Researcher: The target is a DUF2023 domain-containing protein from Methanosarcinaceae, and the binder is a nanobody.

Target sequence: MRCIQLNKSTEKLLKRSLDGNMQVFMHHIYEFQKGLRDLILHTTHIRFLNDITATLQKKDIPYIIHPVGEKNINVFFGNEKCIRVINNIGNKKLSQYTDEEDFILGIMLGYDRLQQCERYIQRKNGSSKVEELIG

Starting nanobody: QVQLVESGGGLVQPGGSLRLSCAASRSDDDYLWDGWYRQAPGKERESVASHQKGAEPSYADSVKGRFTISRDNAKNTVYLQMNSLKPEDTAVYYCTTYFIDDSELSWGQGTQVTVSS

Folding the sequences together gives this model.
Amino acid sequence: MRCIQLNKSTEKLLKRSLDGNMQVFMHHIYEFQKGLRDLILHTTHIRFLNDITATLQKKDIPYIIHPVGEKNINVFFGNEKCIRVINNIGNKKLSQYTDEEDFILGIMLGYDRLQQCERYIQRKNGSSKVEELIG
Amino acid sequence: QVQLVESGGGLVQPGGSLRLSCAASRSDDDYLWDGWYRQAPGKERESVASHQKGAEPSYADSVKGRFTISRDNAKNTVYLQMNSLKPEDTAVYYCTTYFIDDSELSWGQGTQVTVSS
Repeated sequence: MRCIQLNKSTEKLLKRSLDGNMQVFMHHIYEFQKGLRDLILHTTHIRFLNDITATLQKKDIPYIIHPVGEKNINVFFGNEKCIRVINNIGNKKLSQYTDEEDFILGIMLGYDRLQQCERYIQRKNGSSKVEELIG
Repeated sequence: QVQLVESGGGLVQPGGSLRLSCAASRSDDDYLWDGWYRQAPGKERESVASHQKGAEPSYADSVKGRFTISRDNAKNTVYLQMNSLKPEDTAVYYCTTYFIDDSELSWGQGTQVTVSS
């Protein structure tokens, strides 16, 4: 489960169509600054990277960037200890994370702990049942 | 537009070393992120090493302890020092750099590394 975007009914199509990706990013920053999340993963087009990095640097929020394909990026930001873990795991596709790395990421992103335990057990017991969907 | 040119590839025996270089045509230091990728025949391109400015370098598990990424800002050149080479390291190696004011990653054309037993 990833929290990529929340549509704000009152902020309507205009703001979404002009800069909706940045609005999602700013909401994630708010969640971090309120202590609701320790690590956030924001996936976006690389054209937003300058605005994103400038904002994170101005607010003194640790971050690491992983390219995704040629035009997208994964921006991890949050607590310095979480960022060090992400950097240690390395720049690889999330689908290539080991079962342990996937579990660590889910816990750091603030996903439900028991659901992450179940996901881990299923991945250890079988090759692909997790992707089948638990959705 | 920025051009990246890789060099330093070649044929080497197992256990040998190579140093790859990646020179950028633009001589400024508005970079954010450097990376080395490799692609073996019939396989997907995979990340080998990456280094965000101000952070510790990061490496694929298969190369940790053997490869080292670095940068010489004065020469605007990124390096990959490859030690204890194995046949499994045989691939075309690509460098990429993100310059802050670009809208896409800059990629090189690749340099062949062959480790023959």

Where is the site?

Modeller: It runs from a target helix bearing I46, R47, L49 and N50, across the strand from Y63 to P67, to a helix end and loop around N87 and N91. Numbering is sequential along each chain, not by an antibody scheme. All structures are computed, and each effect comes from comparing predicted interfaces, not from measurement.

Researcher: Taking the starting nanobody as the baseline, does S50G+D101E strengthen its binding?

Modeller: No, predicted binding gets far weaker. Binder position 50 still grazes target N91, while 101 drifts off target N50. Despite a new salt bridge from binder D61 to target K92, binder Y37, E56 and S58 lose hydrogen bonds to target N91 or N87. Glycine may loosen CDR2.

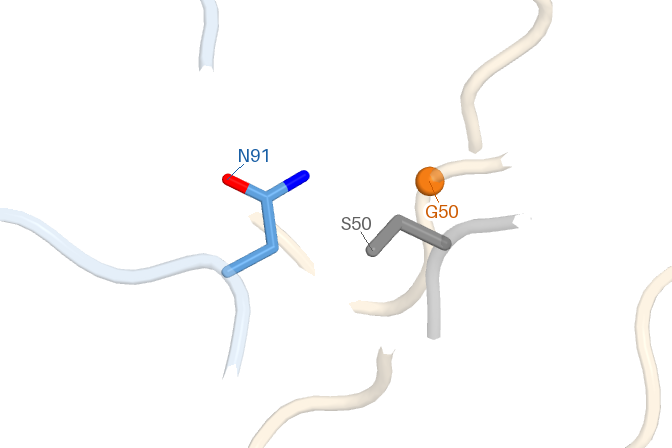
S50G beside target N91, with the old side chain gray, the new one orange and target residues blue. Throughout, dashed lines are the polar contacts of just the one model drawn; the text follows the consensus of the predictions, so the two can differ.

Researcher: Describe the binding consequence of D101E+L105I.

Modeller: None, as predicted. Binder position 101 still skims target N50. Binder I105 keeps leucine's packing against target I46 but not P67, and binder Y98 leaves target L49, apparently at little cost.

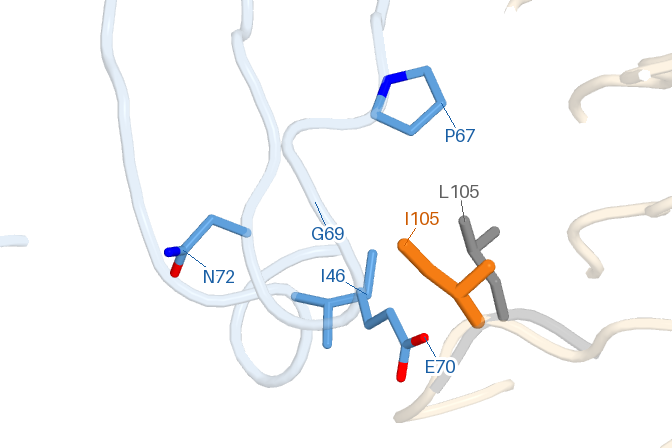
L105I among target I46, P67, G69, E70 and N72.

Researcher: Is the S58R+Y98R mutant a stronger binder than the baseline?

Modeller: No, it is predicted to be far weaker. In the baseline, binder S58 hydrogen-bonds to the target's N87 backbone, and binder Y98 covers target I46 and L49. Arginine may suit that hydrophobic patch poorly, but the mutant cannot be placed reliably.

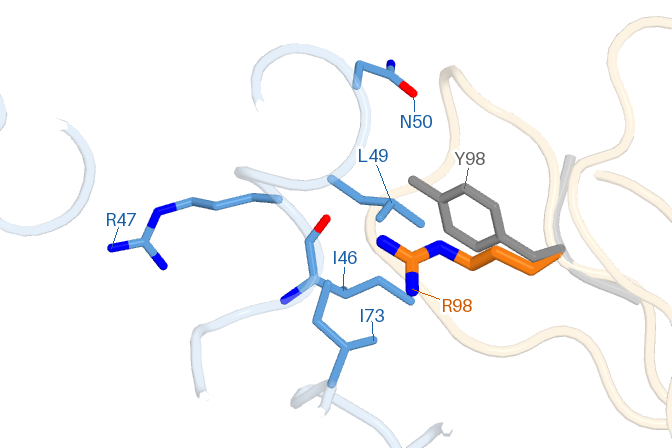
Y98R, laid onto the baseline's pose, near target I46, R47, L49 and N50.

Researcher: Would S58K+I100P disrupt binding?

Modeller: Yes, modelled binding is badly disrupted. Lysine replaces the small serine beside target N87, and proline replaces the isoleucine resting on target N50. Proline could distort CDR3, though the pose is too uncertain to tell.

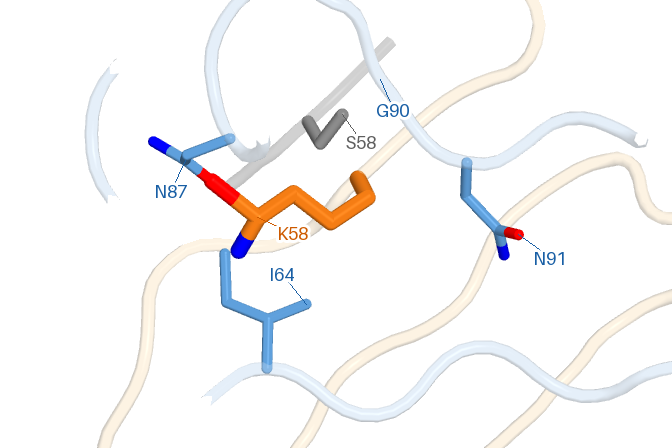
S58K near target I64, N87, G90 and N91.

Researcher: Could G54S+S58N boost affinity?

Modeller: No, a large reduction is expected. Binder G54 has no lasting contact to lose, whereas S58 holds target N87. With no dependable pose for the mutant, the cause stays open.

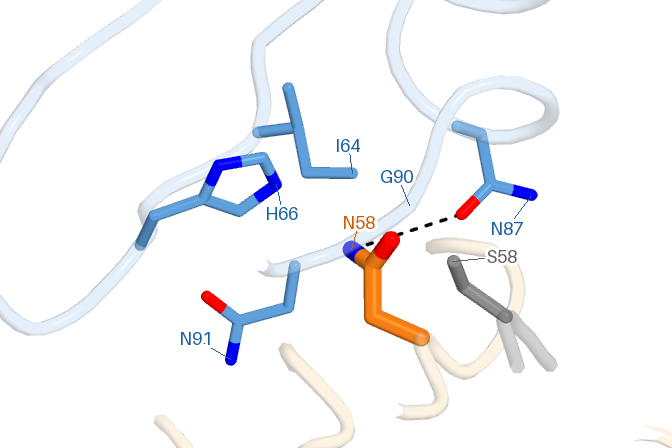
S58N near target I64, H66, N87, G90 and N91.

Researcher: Does Y98G+D101E strengthen binding?

Modeller: No, predicted binding gets much weaker, and the pose is uncertain. Since D101E is tolerated alongside L105I, the likelier cause is glycine, which removes the ring covering target I46 and L49.

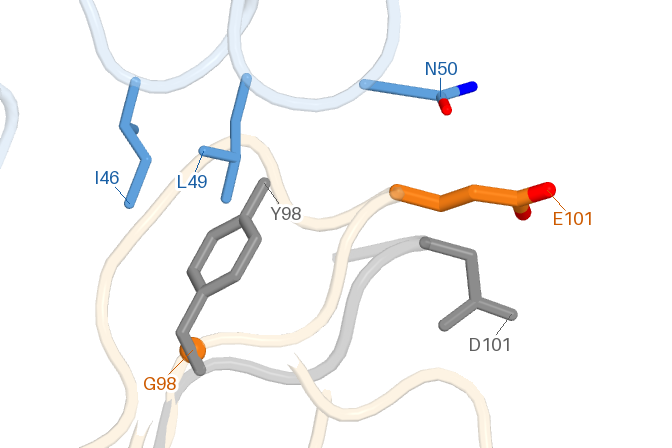
Y98G+D101E near target I46, L49 and N50.

Researcher: Sum up the effect of P57T+E104A.

Modeller: Decline, predicted to be large. Binder position 57 still brushes target N87, but 104 loses its glancing contact with target I46 and K71, and binder S58 stops packing against target N87. Such small changes hardly explain the drop.

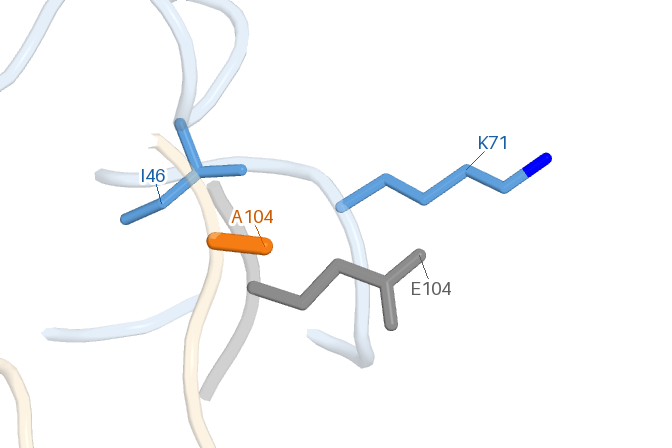
E104A beside target I46 and K71.

Researcher: Is E104N+L105I a stronger binder than the baseline?

Modeller: No, it is computed to be about equivalent. Binder N104 stays peripheral. Binder I105 retains target I46 and P67, adding packing and a backbone hydrogen bond with target E70. A lost bond between binder S47 and target N91 may offset that.

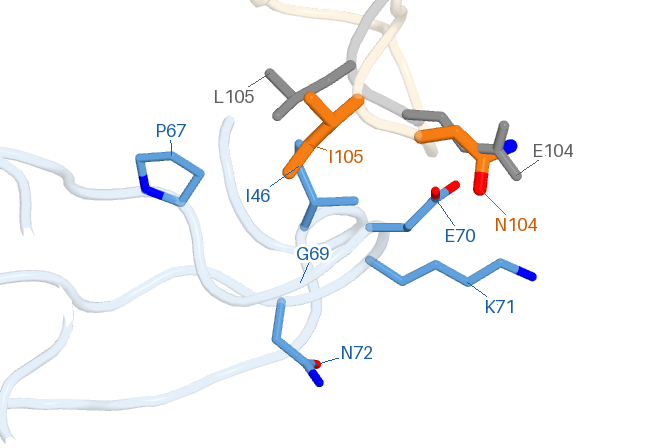
E104N+L105I near target I46, P67, E70 and K71.

Researcher: Would S58R+I100R disrupt binding?

Modeller: Yes, severe disruption is predicted. Long, positively charged side chains replace residues that sit against target N87 and N50. Either might fit poorly, but no trustworthy pose shows their new contacts.

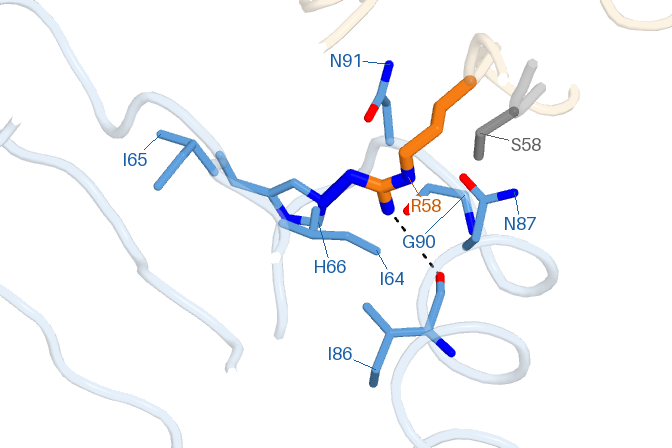
S58R near target I64, H66, N87 and N91.

Researcher: Could L32Y+L105I boost affinity?

Modeller: No, expected affinity falls sharply. In CDR1, tyrosine keeps leucine's contact with target L49, reaches T53 and hydrogen-bonds to N50, while binder I105 bonds to the target's E70 backbone. However, binder W33 and S47 lose hydrogen bonds to target I65 and N91, respectively. The larger ring may gain local contacts at the expense of the wider fit.

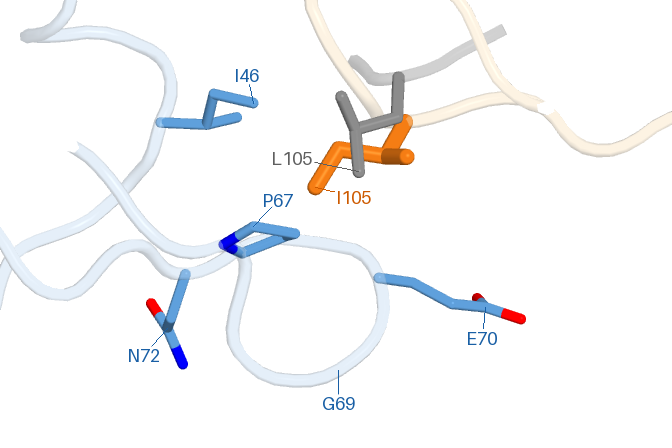
L105I among target I46, P67, G69, E70 and N72.

Researcher: Does P57I+Y98I strengthen binding?

Modeller: Yes, it strengthens predicted binding, and this mutant becomes the baseline. Binder I57, like proline, only grazes target N87, and binder I98 touches target I46 and L49 more lightly than tyrosine. Elsewhere, binder E56 gains a salt bridge to target R84 and binder L105 settles against target E70, though binder S47 loses a bond to target N91. The pair may let neighbours seat better, but neither replacement can be credited alone.

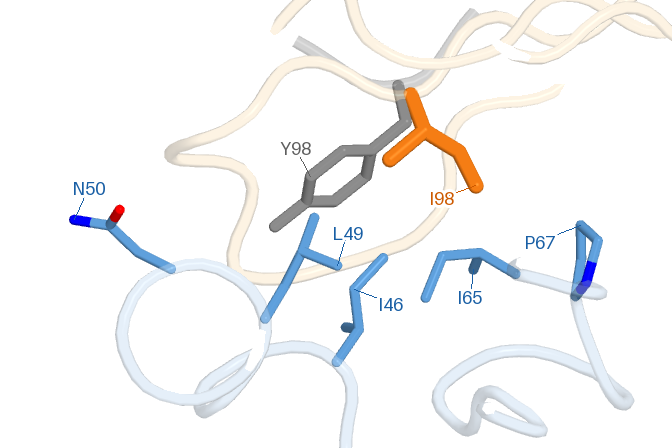
Y98I near target I46, L49, N50, I65 and P67.

Researcher: Describe the consequence of E56L+S103E.

Modeller: Improvement, by prediction, so both replacements join the baseline. Binder L56 trades glutamate's salt bridge to target R84 and backbone bond to N87 for packing against target I64 and N87. Binder E103 lies against target R47 and forms a salt bridge, where serine merely brushes it. Each plausibly matches its surroundings: leucine beside a hydrophobic residue, glutamate beside a positive one.

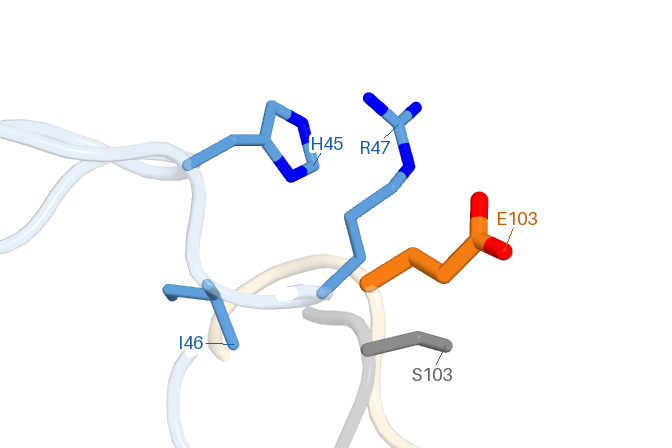
S103E beside target H45, I46 and R47.

Researcher: Is I98G+I100S a stronger binder than this baseline?

Modeller: No, far weaker in the prediction. Binder position 98 loses target L49, and 100 exchanges packing against target N50 for a backbone hydrogen bond. The pose shifts, and binder W33 and Q52 lose bonds to the target backbone at I65 and Y63. The isoleucines may together brace CDR3 against the helix.

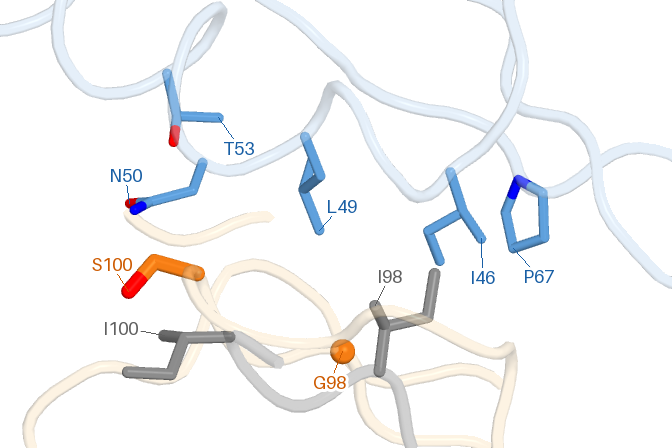
I98G+I100S near target I46, L49, N50, T53 and P67.

Researcher: Would G54T+S58N disrupt binding?

Modeller: No, modelled binding looks undisturbed, and the baseline stays. Binder T54 gains packing against target Y63, and binder N58 turns serine's now faint contacts into hydrogen bonds to the target's N87 and N91 backbone. Binder Q52 lets go of target Y63 and binder L56 of target N87, perhaps cancelling the gains.

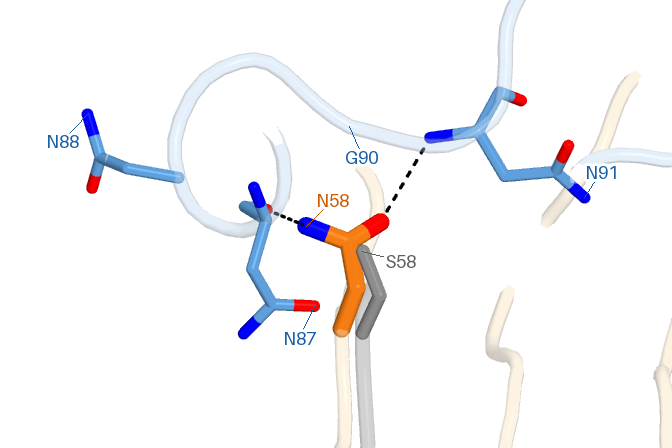
S58N beside target N87, N88, G90 and N91.

Researcher: Could E103A+L105K boost affinity?

Modeller: No, it is expected to reduce affinity greatly. Alanine gives up the salt bridge to target R47. Lysine retains target P67 and E70 and bonds to the G69 backbone, but loses leucine's packing against target I46. Either loss could matter.

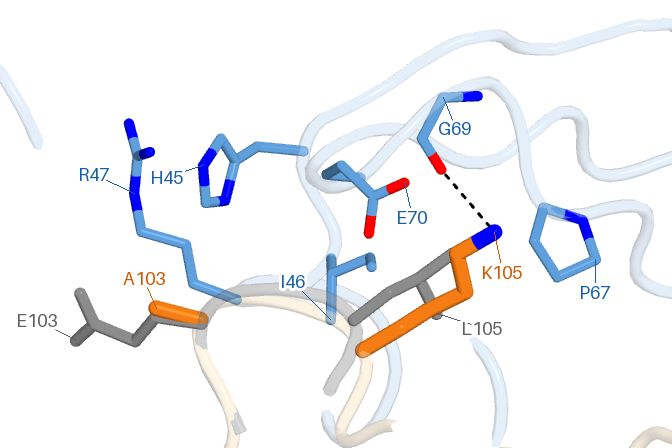
E103A+L105K near target I46, R47, P67, G69 and E70.

Researcher: Does L56E+S58R strengthen binding?

Modeller: No, predicted binding gets far weaker. Binder E56 hydrogen-bonds to target N87 but forfeits the packing there and on target I64. Binder R58 adds bonds to target H66 and N87, yet binder W33, I57 and K64 lose theirs to target I65, N87 and N88. Arginine's bulk may push these neighbours out of position.

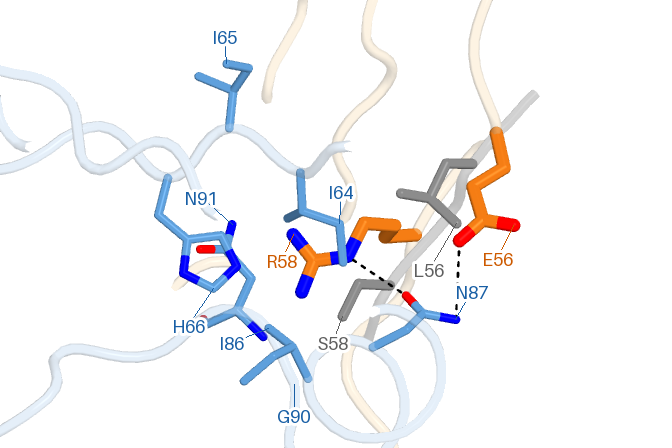
L56E+S58R near target I64, I65, H66, N87 and N91.

Researcher: Which design is best overall?

Modeller: The one carrying E56L+P57I+Y98I+S103E. It is predicted to bind far better than the starting nanobody, with a confidently modelled interface.

Final sequence: QVQLVESGGGLVQPGGSLRLSCAASRSDDDYLWDGWYRQAPGKERESVASHQKGALISYADSVKGRFTISRDNAKNTVYLQMNSLKPEDTAVYYCTTIFIDDEELSWGQGTQVTVSS

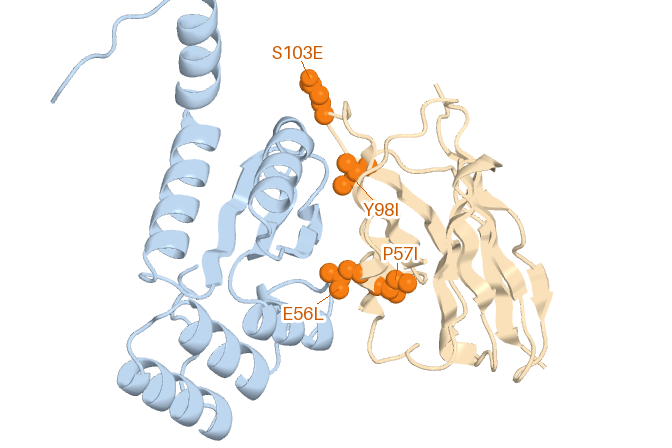
The final complex, with the target pale blue, the binder pale orange and side chains that differ from the start as orange spheres.

Researcher: What does this target want from a binder?

Modeller: The predictions favor hydrophobic side chains at binder 32, 98, 100 and 105, covering target I46, L49, N50 and P67, and an acidic residue at binder 103 facing target R47. In CDR2 they favor leucine at 56, against target I64, with isoleucine at 57. Because replacements come in pairs, these individual roles are inferences.

They also favor keeping the hydrogen bonds from binder W33 and Q52 to the target strand's backbone. Framework residues E44, S47 and W107 complete the interface at target K93, N91 and E70. The things to avoid are glycine or arginine at binder 98 and long positive side chains at binder 58, since every mutant containing one fares far worse. Extra hydrogen bonds appear to offer little when existing contacts are lost in exchange.